The starting design is a nanobody set against an HNH domain-containing protein from Bradyrhizobium.

The target sequence, possibly a single domain, is MADVIYKRCYFDWGGRCAYCDVALSRQKTGGNVKASIDHFIPLAKGGQNGRSNRVLACYPCNLAKGDTDPRETNQWPDVEQRLAEIAATPLLSHGKLRQLIPELVKQLGVGA

The starting nanobody is QVQLQESGGGLVQPGGSLRLSCAASGFSVRLSEMSWVRQAPGEGREWVSSINPGGGIIYYADSVKGRFTIARDNVKNTLYLLMDSLKSDDTAVYYCARLDLAKNSASWGQGTQVTVSS

Here is the predicted structure of the unmutated complex.
Amino acid sequence: MADVIYKRCYFDWGGRCAYCDVALSRQKTGGNVKASIDHFIPLAKGGQNGRSNRVLACYPCNLAKGDTDPRETNQWPDVEQRLAEIAATPLLSHGKLRQLIPELVKQLGVGA
Amino acid sequence: QVQLQESGGGLVQPGGSLRLSCAASGFSVRLSEMSWVRQAPGEGREWVSSINPGGGIIYYADSVKGRFTIARDNVKNTLYLLMDSLKSDDTAVYYCARLDLAKNSASWGQGTQVTVSS
């Protein structure tokens, strides 16, 4: 797993399995489970090999999903929604987000 | 549709504690960029804390770091702000927000009033 791809996928998914919410790390350590990158639409089903199709997952969840095509089963609507948001969002570093969020809040109105 | 409802505010003495809740519907708190924001009377909005999608990365404003804790409950689809060592400067309406960084937009609740006074 390429270091840059892993770090960006880790950041996009908050370091946790998208399917079961277990804490992940690049190597199995202490209470953390080893991370894998799942292709949400499997490559075998025509999924793209890019950020808009990458999901951070533990190996058990990745294996359990297997080649299931989420377009046919609709099993993971929250993951699909998050991927759509990732696809529409520029890549942002940790430090850049820390700077941008306070500015965004100042510019936006409050309310429903 | 996206809805957010804050609760748990109230009147508390300096040094006191409160726990704010934000019940959400129409989206997954677990997989969203969630924030707490506050606004004191006559002032602009101040960012307080954020938790990123998945919950592994948490940020705090310097003014609250060490005193406030952001948390979530994925089963209840609810965001929390645990506030300790409250000061008069913390008096504000507190809003929870779902941020959409791609669109530079947010969904907000109606807010809950926190008043810290002796």
């Amino acid at each position: 797993m390429a270091d840059v791809i892993y770090k960006r996928c880790y950041f996009d998914w908050g370091g946790r399995c998208a399917y079961c919410d277990v804490a992940l790390s690049r190597q199995k350590t202490g209470g953390n489970v080893k991370a894998s990158i799942d292709h949400f639409i499997p490559l075998a089903k025509g999924g793209q090999n890019g950020r808009s199709n990458r999901v951070l997952a533990c190996y058990p969840c990745n294996l359990a999903k297997g080649d299931t095509d989420p377009r046919e089963t609709n099993q993971w609507p929250d993951v699909e929604q998050r991927l759509a948001e990732i696809a529409a969002t520029p890549l942002l570093s940790h430090g850049k987000l820390r700077q941008l969020i306070p500015e965004l809040v100042k510019q936006l109105g409050v309310g429903a | 549709q996206v809805q957010l409802q804050e609760s748990g505010g109230g009147l508390v003495q300096p040094g006191g504690s409160l726990r704010l809740s934000c019940a959400a519907s129409g989206f997954s708190v677990r997989l969203s960029e969630m924030s707490w924001v506050r606004q004191a009377p006559g002032e602009g909005r101040e960012w307080v804390s954020s938790i990123n999608p998945g919950g592994g990365i948490i940020y705090y404003a310097d003014s609250v770091k060490g005193r406030f804790t952001i948390a979530r409950d994925n089963v209840k689809n609810t965001l929390y702000l645990l506030m300790d060592s409250l000061k008069s400067d913390d008096t504000a309406v507190y809003y929870c927000a779902r941020l959409d960084l791609a669109k530079n937009s947010a969904s907000w609740g109606q807010g809950t009033q926190v008043t810290v006074s002796s």

Residues are numbered sequentially along each chain, without an antibody scheme. Every structure and binding outcome here is predicted, and none is measured.

The binder's CDR1 puts L31 against target W13, D78 and V79. In CDR2, the backbones of P53 and G56 hydrogen-bond to target G14, while I57 and Y59 meet target H94. In CDR3, binder R98 forms a salt bridge with target E85. The framework joins in, with W47 covering target R98, I101, P102 and V105. This design is the current lead until a variant displaces it.

The first variant, R30L with S105N, is far inferior by the score. R30 hydrogen-bonds to the backbone of target A18 and lies against D21, polar partners that leucine suits poorly. S105 only grazes the target, making R30L the likelier cause, but the variant has no reliable placement to inspect.

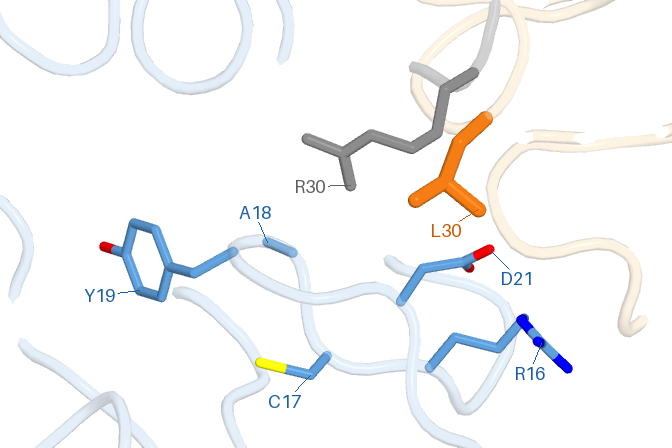
R30L beside target A18 and D21, with the old side chain gray, the new one orange and target residues blue. Throughout, dashed lines are the polar contacts of just the one model drawn; the discussion ignores those that don't recur across predictions.

With R30V and G55E, predicted affinity is much lower, and the binding geometry is uncertain. Valine also lacks arginine's hydrogen-bonding group, while glutamate adds bulk and charge where glycine skims target G14. Either could be responsible.

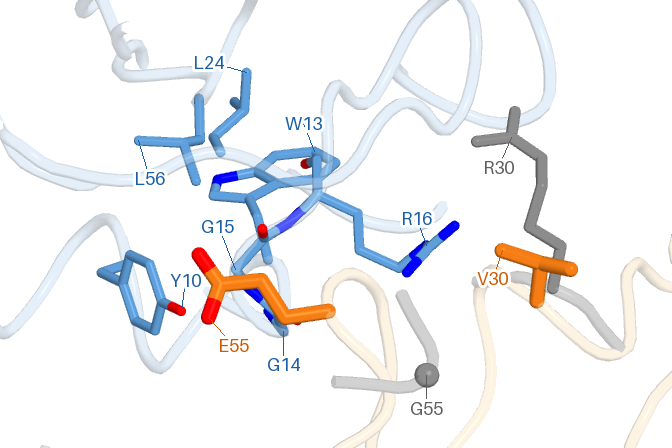
R30V and G55E, laid onto the earlier pose, near target W13, G14 and R16.

S50M with P53E is far less likely to bind, by the model. S50 lightly brushes target I101, and P53 rests on target R82 while bonding to G14. Longer side chains might crowd these sites, though no dependable structure shows it.

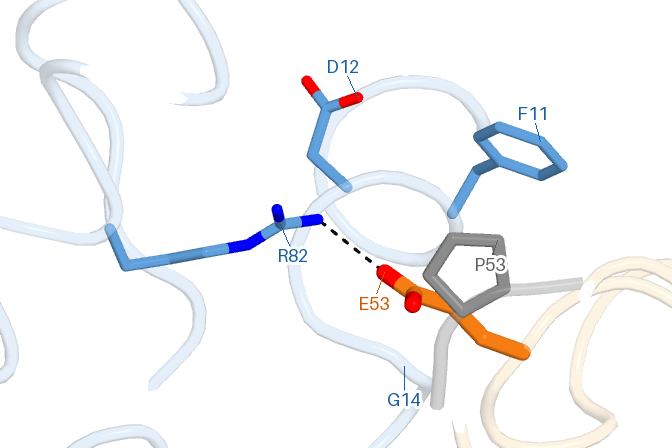
P53E with target F11, D12, G14 and R82.

F27Y with I57L leaves predicted affinity about the same. The tyrosine gains a hydrogen bond to target Q81, and leucine meets target F11 and H94 just as the similarly sized isoleucine does. Elsewhere, binder S28 gains a hydrogen bond and binder Y60 loses one. Neither substitution is kept.

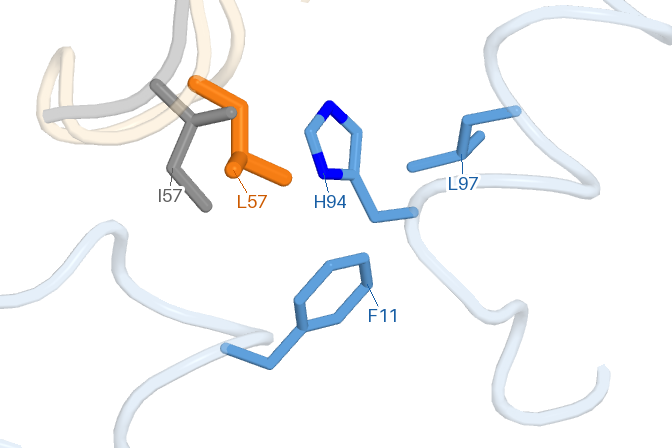
I57L near target F11, H94 and L97.

N104S with S107I is roughly level by the score, so the current lead stays. The shorter serine loosens contact with target L104, and position 107 makes no consistent contact with either side chain. Asparagine's packing here appears dispensable.

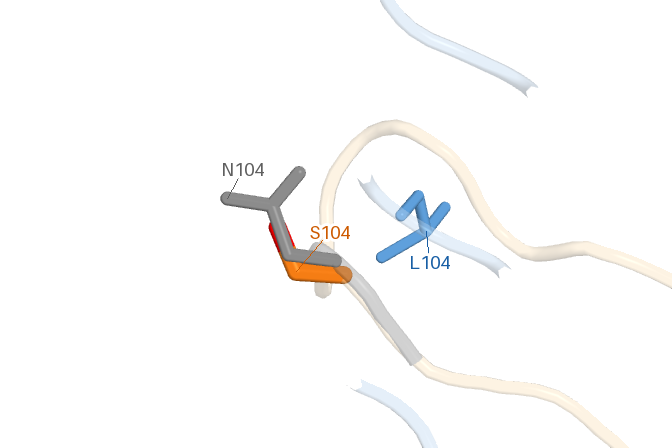
N104S beside target L104.

S28Q and L31H together give much lower predicted affinity. S28 leans on target D78, and L31 sits against target W13, D78 and V79. A polar histidine may suit the tryptophan and valine less well than leucine does, but the model cannot place this variant with confidence.

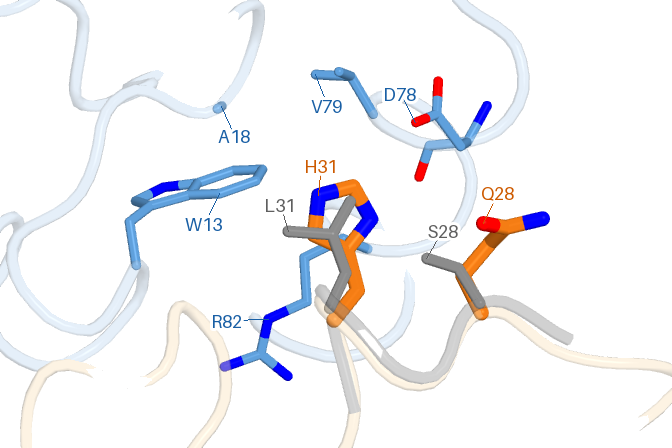
L31H and S28Q near target W13, D78 and V79.

The variant carrying N52Y and G55L is inferior by the score. Both positions start with only glancing contacts. Y52 now hydrogen-bonds to target R82 and touches L97, while L55 reaches target Y10 and R16 and bonds to the G14 backbone. However, binder I57 leaves target F11, and binder Y60 and D62 lose their polar links to target R98. The added bulk may disturb more than it contributes.

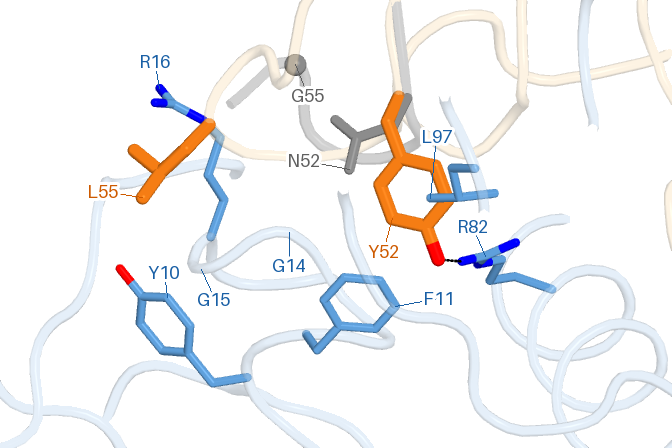
G55L and N52Y, with the old binder laid onto the new pose, near target Y10, R16, R82 and L97.

P53L with R98K is about as likely to bind as the current lead, by the model. Leucine preserves the contacts with target G14 and R82 and adds W13. Lysine retains the positive charge and the salt bridge to target E85, and binder E33 gains a bridge to target R82. The pair is tolerated but not carried forward.

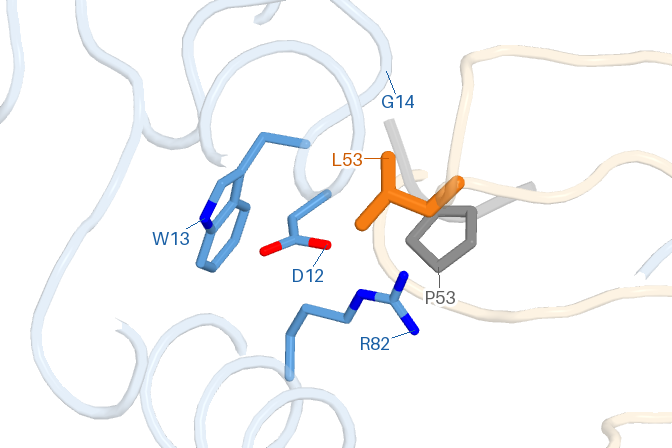
P53L beside target W13, G14 and R82.

For I57F with A106I, predicted affinity is higher. The broad phenyl ring keeps target F11 and H94 and extends to Y10 and G14. Where alanine scarcely reaches target L108, isoleucine settles against both V105 and L108, although binder W108 loses its own contact with the latter. Either substitution could help by burying more nonpolar surface, and both enter the current lead.

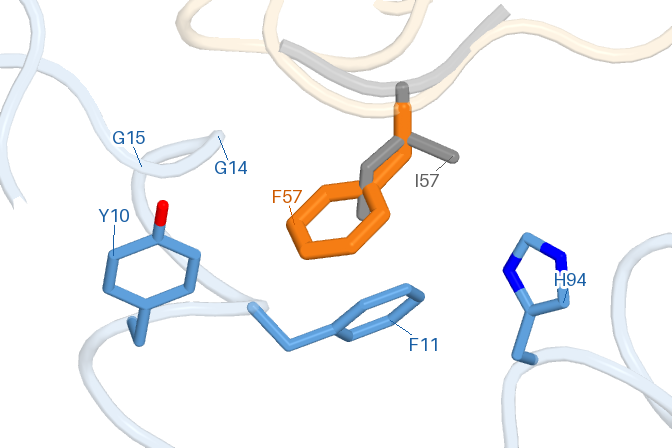
I57F among target Y10, F11, G14 and H94.

P53S with F57E is much less likely to bind, by the model, and yields no trustworthy pose. It replaces the proline resting on target R82 and puts a charge where phenylalanine meets the aromatic target residues Y10 and F11. Lost nonpolar packing is a plausible cause.

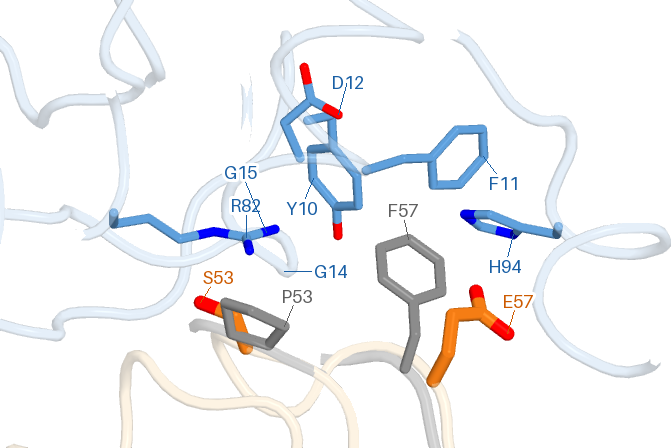
F57E and P53S near target Y10, F11, R82 and H94.

Pairing F57E with N104G gives a variant far inferior by the score. E57 retains only target H94, glycine gives up target L104, and binder N52 loses a hydrogen bond to the target F11 backbone. Because serine was tolerated at 104 and both F57E variants fare badly, suspicion falls on the glutamate.

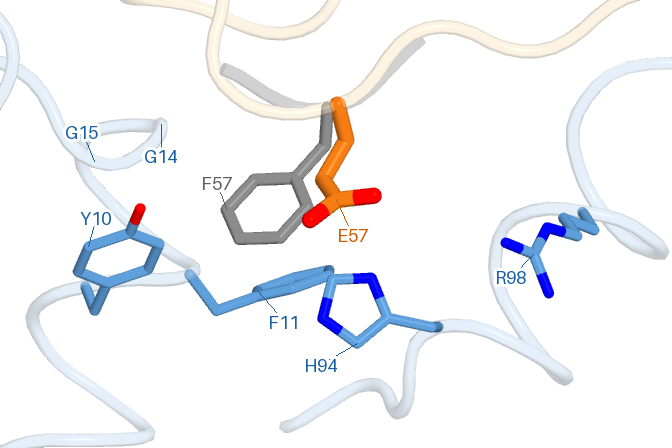
F57E with target Y10, F11, G14 and H94.

L31F with N52A is superior by the score and becomes the current lead. Phenylalanine keeps leucine's target neighbours W13, D78, V79 and R82 and adds A18, perhaps filling the site better. Alanine gives up the bond to target F11, and binder F57 slips off target H94. Binder R30 moves its salt bridge from target D78 to D21 and gains a hydrogen bond to the target C17 backbone. The two substitutions' contributions cannot be separated.

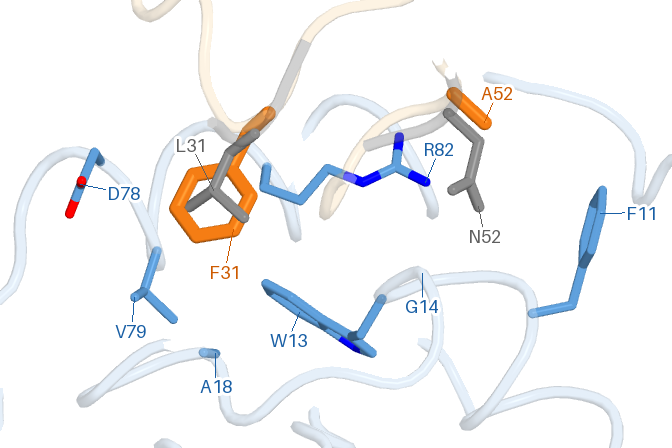
L31F and N52A near target F11, W13, A18 and V79.

E33L with S105T is more likely to bind, by the model, and both are kept. Glutamate hardly meets target I101, whereas leucine lies against it, a natural match of aliphatic side chains. Threonine, like serine, only brushes target L108, so E33L seems the likelier contributor. Binder W47, F57 and Y59 also gain contact with target R98, H94 and I101, respectively.

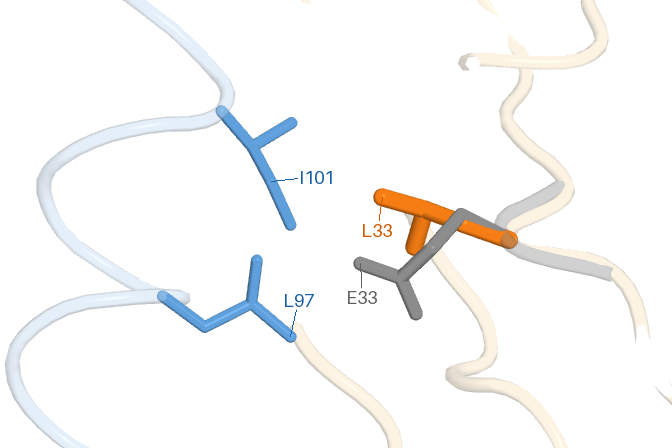
E33L beside target L97 and I101.

With Y59S and L101A, predicted affinity is far lower, and no reliable arrangement emerges. Binder Y59 hydrogen-bonds to target H94 and spreads over L97, R98 and I101, while binder L101 touches target T89. The small replacements probably cannot span those surfaces.

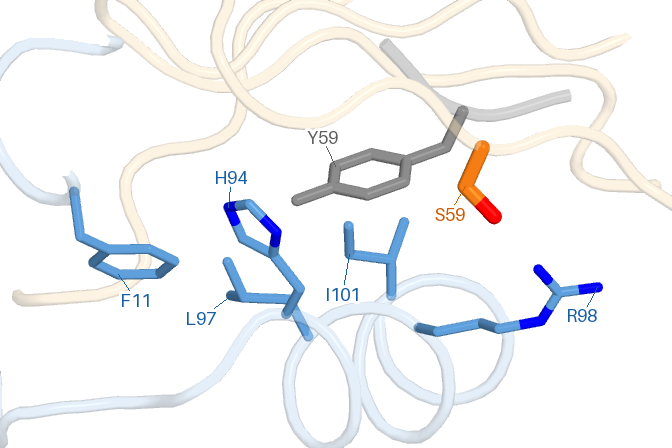
Y59S among target H94, L97, R98 and I101.

F31H with G55H is markedly inferior by the score. H31 loses target V79. H55 presses on target G14 and R16 and bonds to the G14 backbone, but binder P53 and G56 lose their own bonds there, as does binder R30 with target C17. Polarity at 31 and crowding at 55 would both fit the earlier variants.

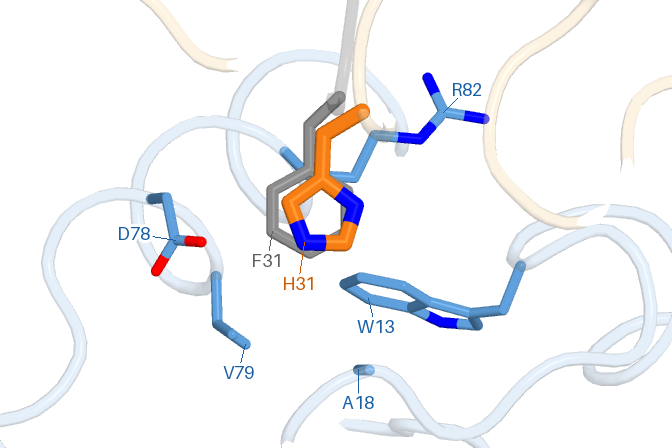
F31H with target W13, A18, D78, V79 and R82.

G56T with L101V is less likely to bind, by the model. Threonine keeps the backbone bond to target G14 and adds a side-chain bond, while valine keeps target T89 and adds L100. Yet binder F57 loses target G14, and binder R72 loses its salt bridge to target D21, along with an unfavorable approach to R16. These mixed changes do not clearly explain the result.

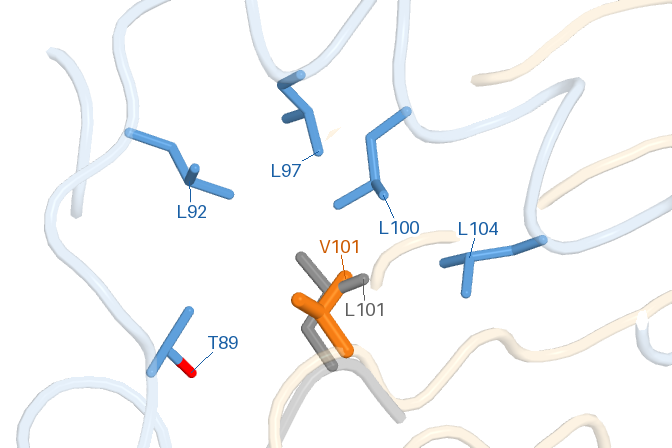
L101V near target T89, L92 and L100.

The best design overall carries L31F, E33L, N52A, I57F, S105T and A106I. Its predicted affinity is far higher than that of the start, and its interface is modelled with confidence.

Its sequence is QVQLQESGGGLVQPGGSLRLSCAASGFSVRFSLMSWVRQAPGEGREWVSSIAPGGGFIYYADSVKGRFTIARDNVKNTLYLLMDSLKSDDTAVYYCARLDLAKNTISWGQGTQVTVSS

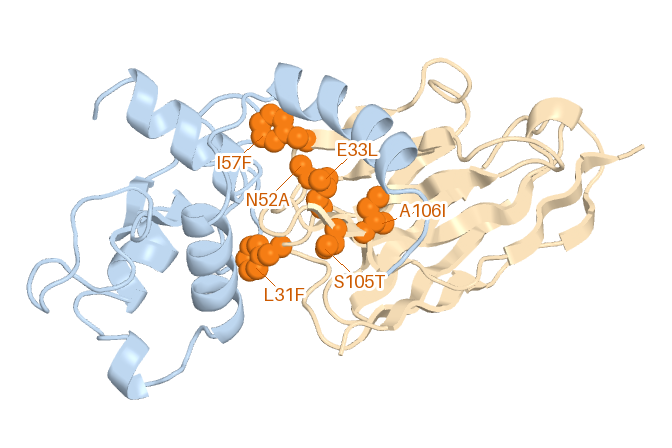
The whole final complex, with the target pale blue, the binder pale orange and side chains that differ from the start as orange spheres.

Against this target, the predictions favor extended nonpolar packing with the polar anchors left intact, though paired substitutions make each positional preference an inference. They favor phenylalanine at binder 31 against target W13 and V79, and at binder 57 against target Y10 and F11. Aliphatic side chains at binder 33 and 106 suit target I101 and L108, with the binder's aromatic W47 and Y59 covering the helical surface nearby. The anchors to preserve are binder R30 at target A18 and D21, a positive charge at binder 98 facing target E85, and the backbone bonds from binder 53 and 56 to target G14.

The predictions disfavor aliphatic replacements for binder R30, histidine at 31, glutamate at 57, serine or glutamate at 53, a small residue at 59, and added bulk at glycines 55 and 56, where new contacts come with the loss of existing ones.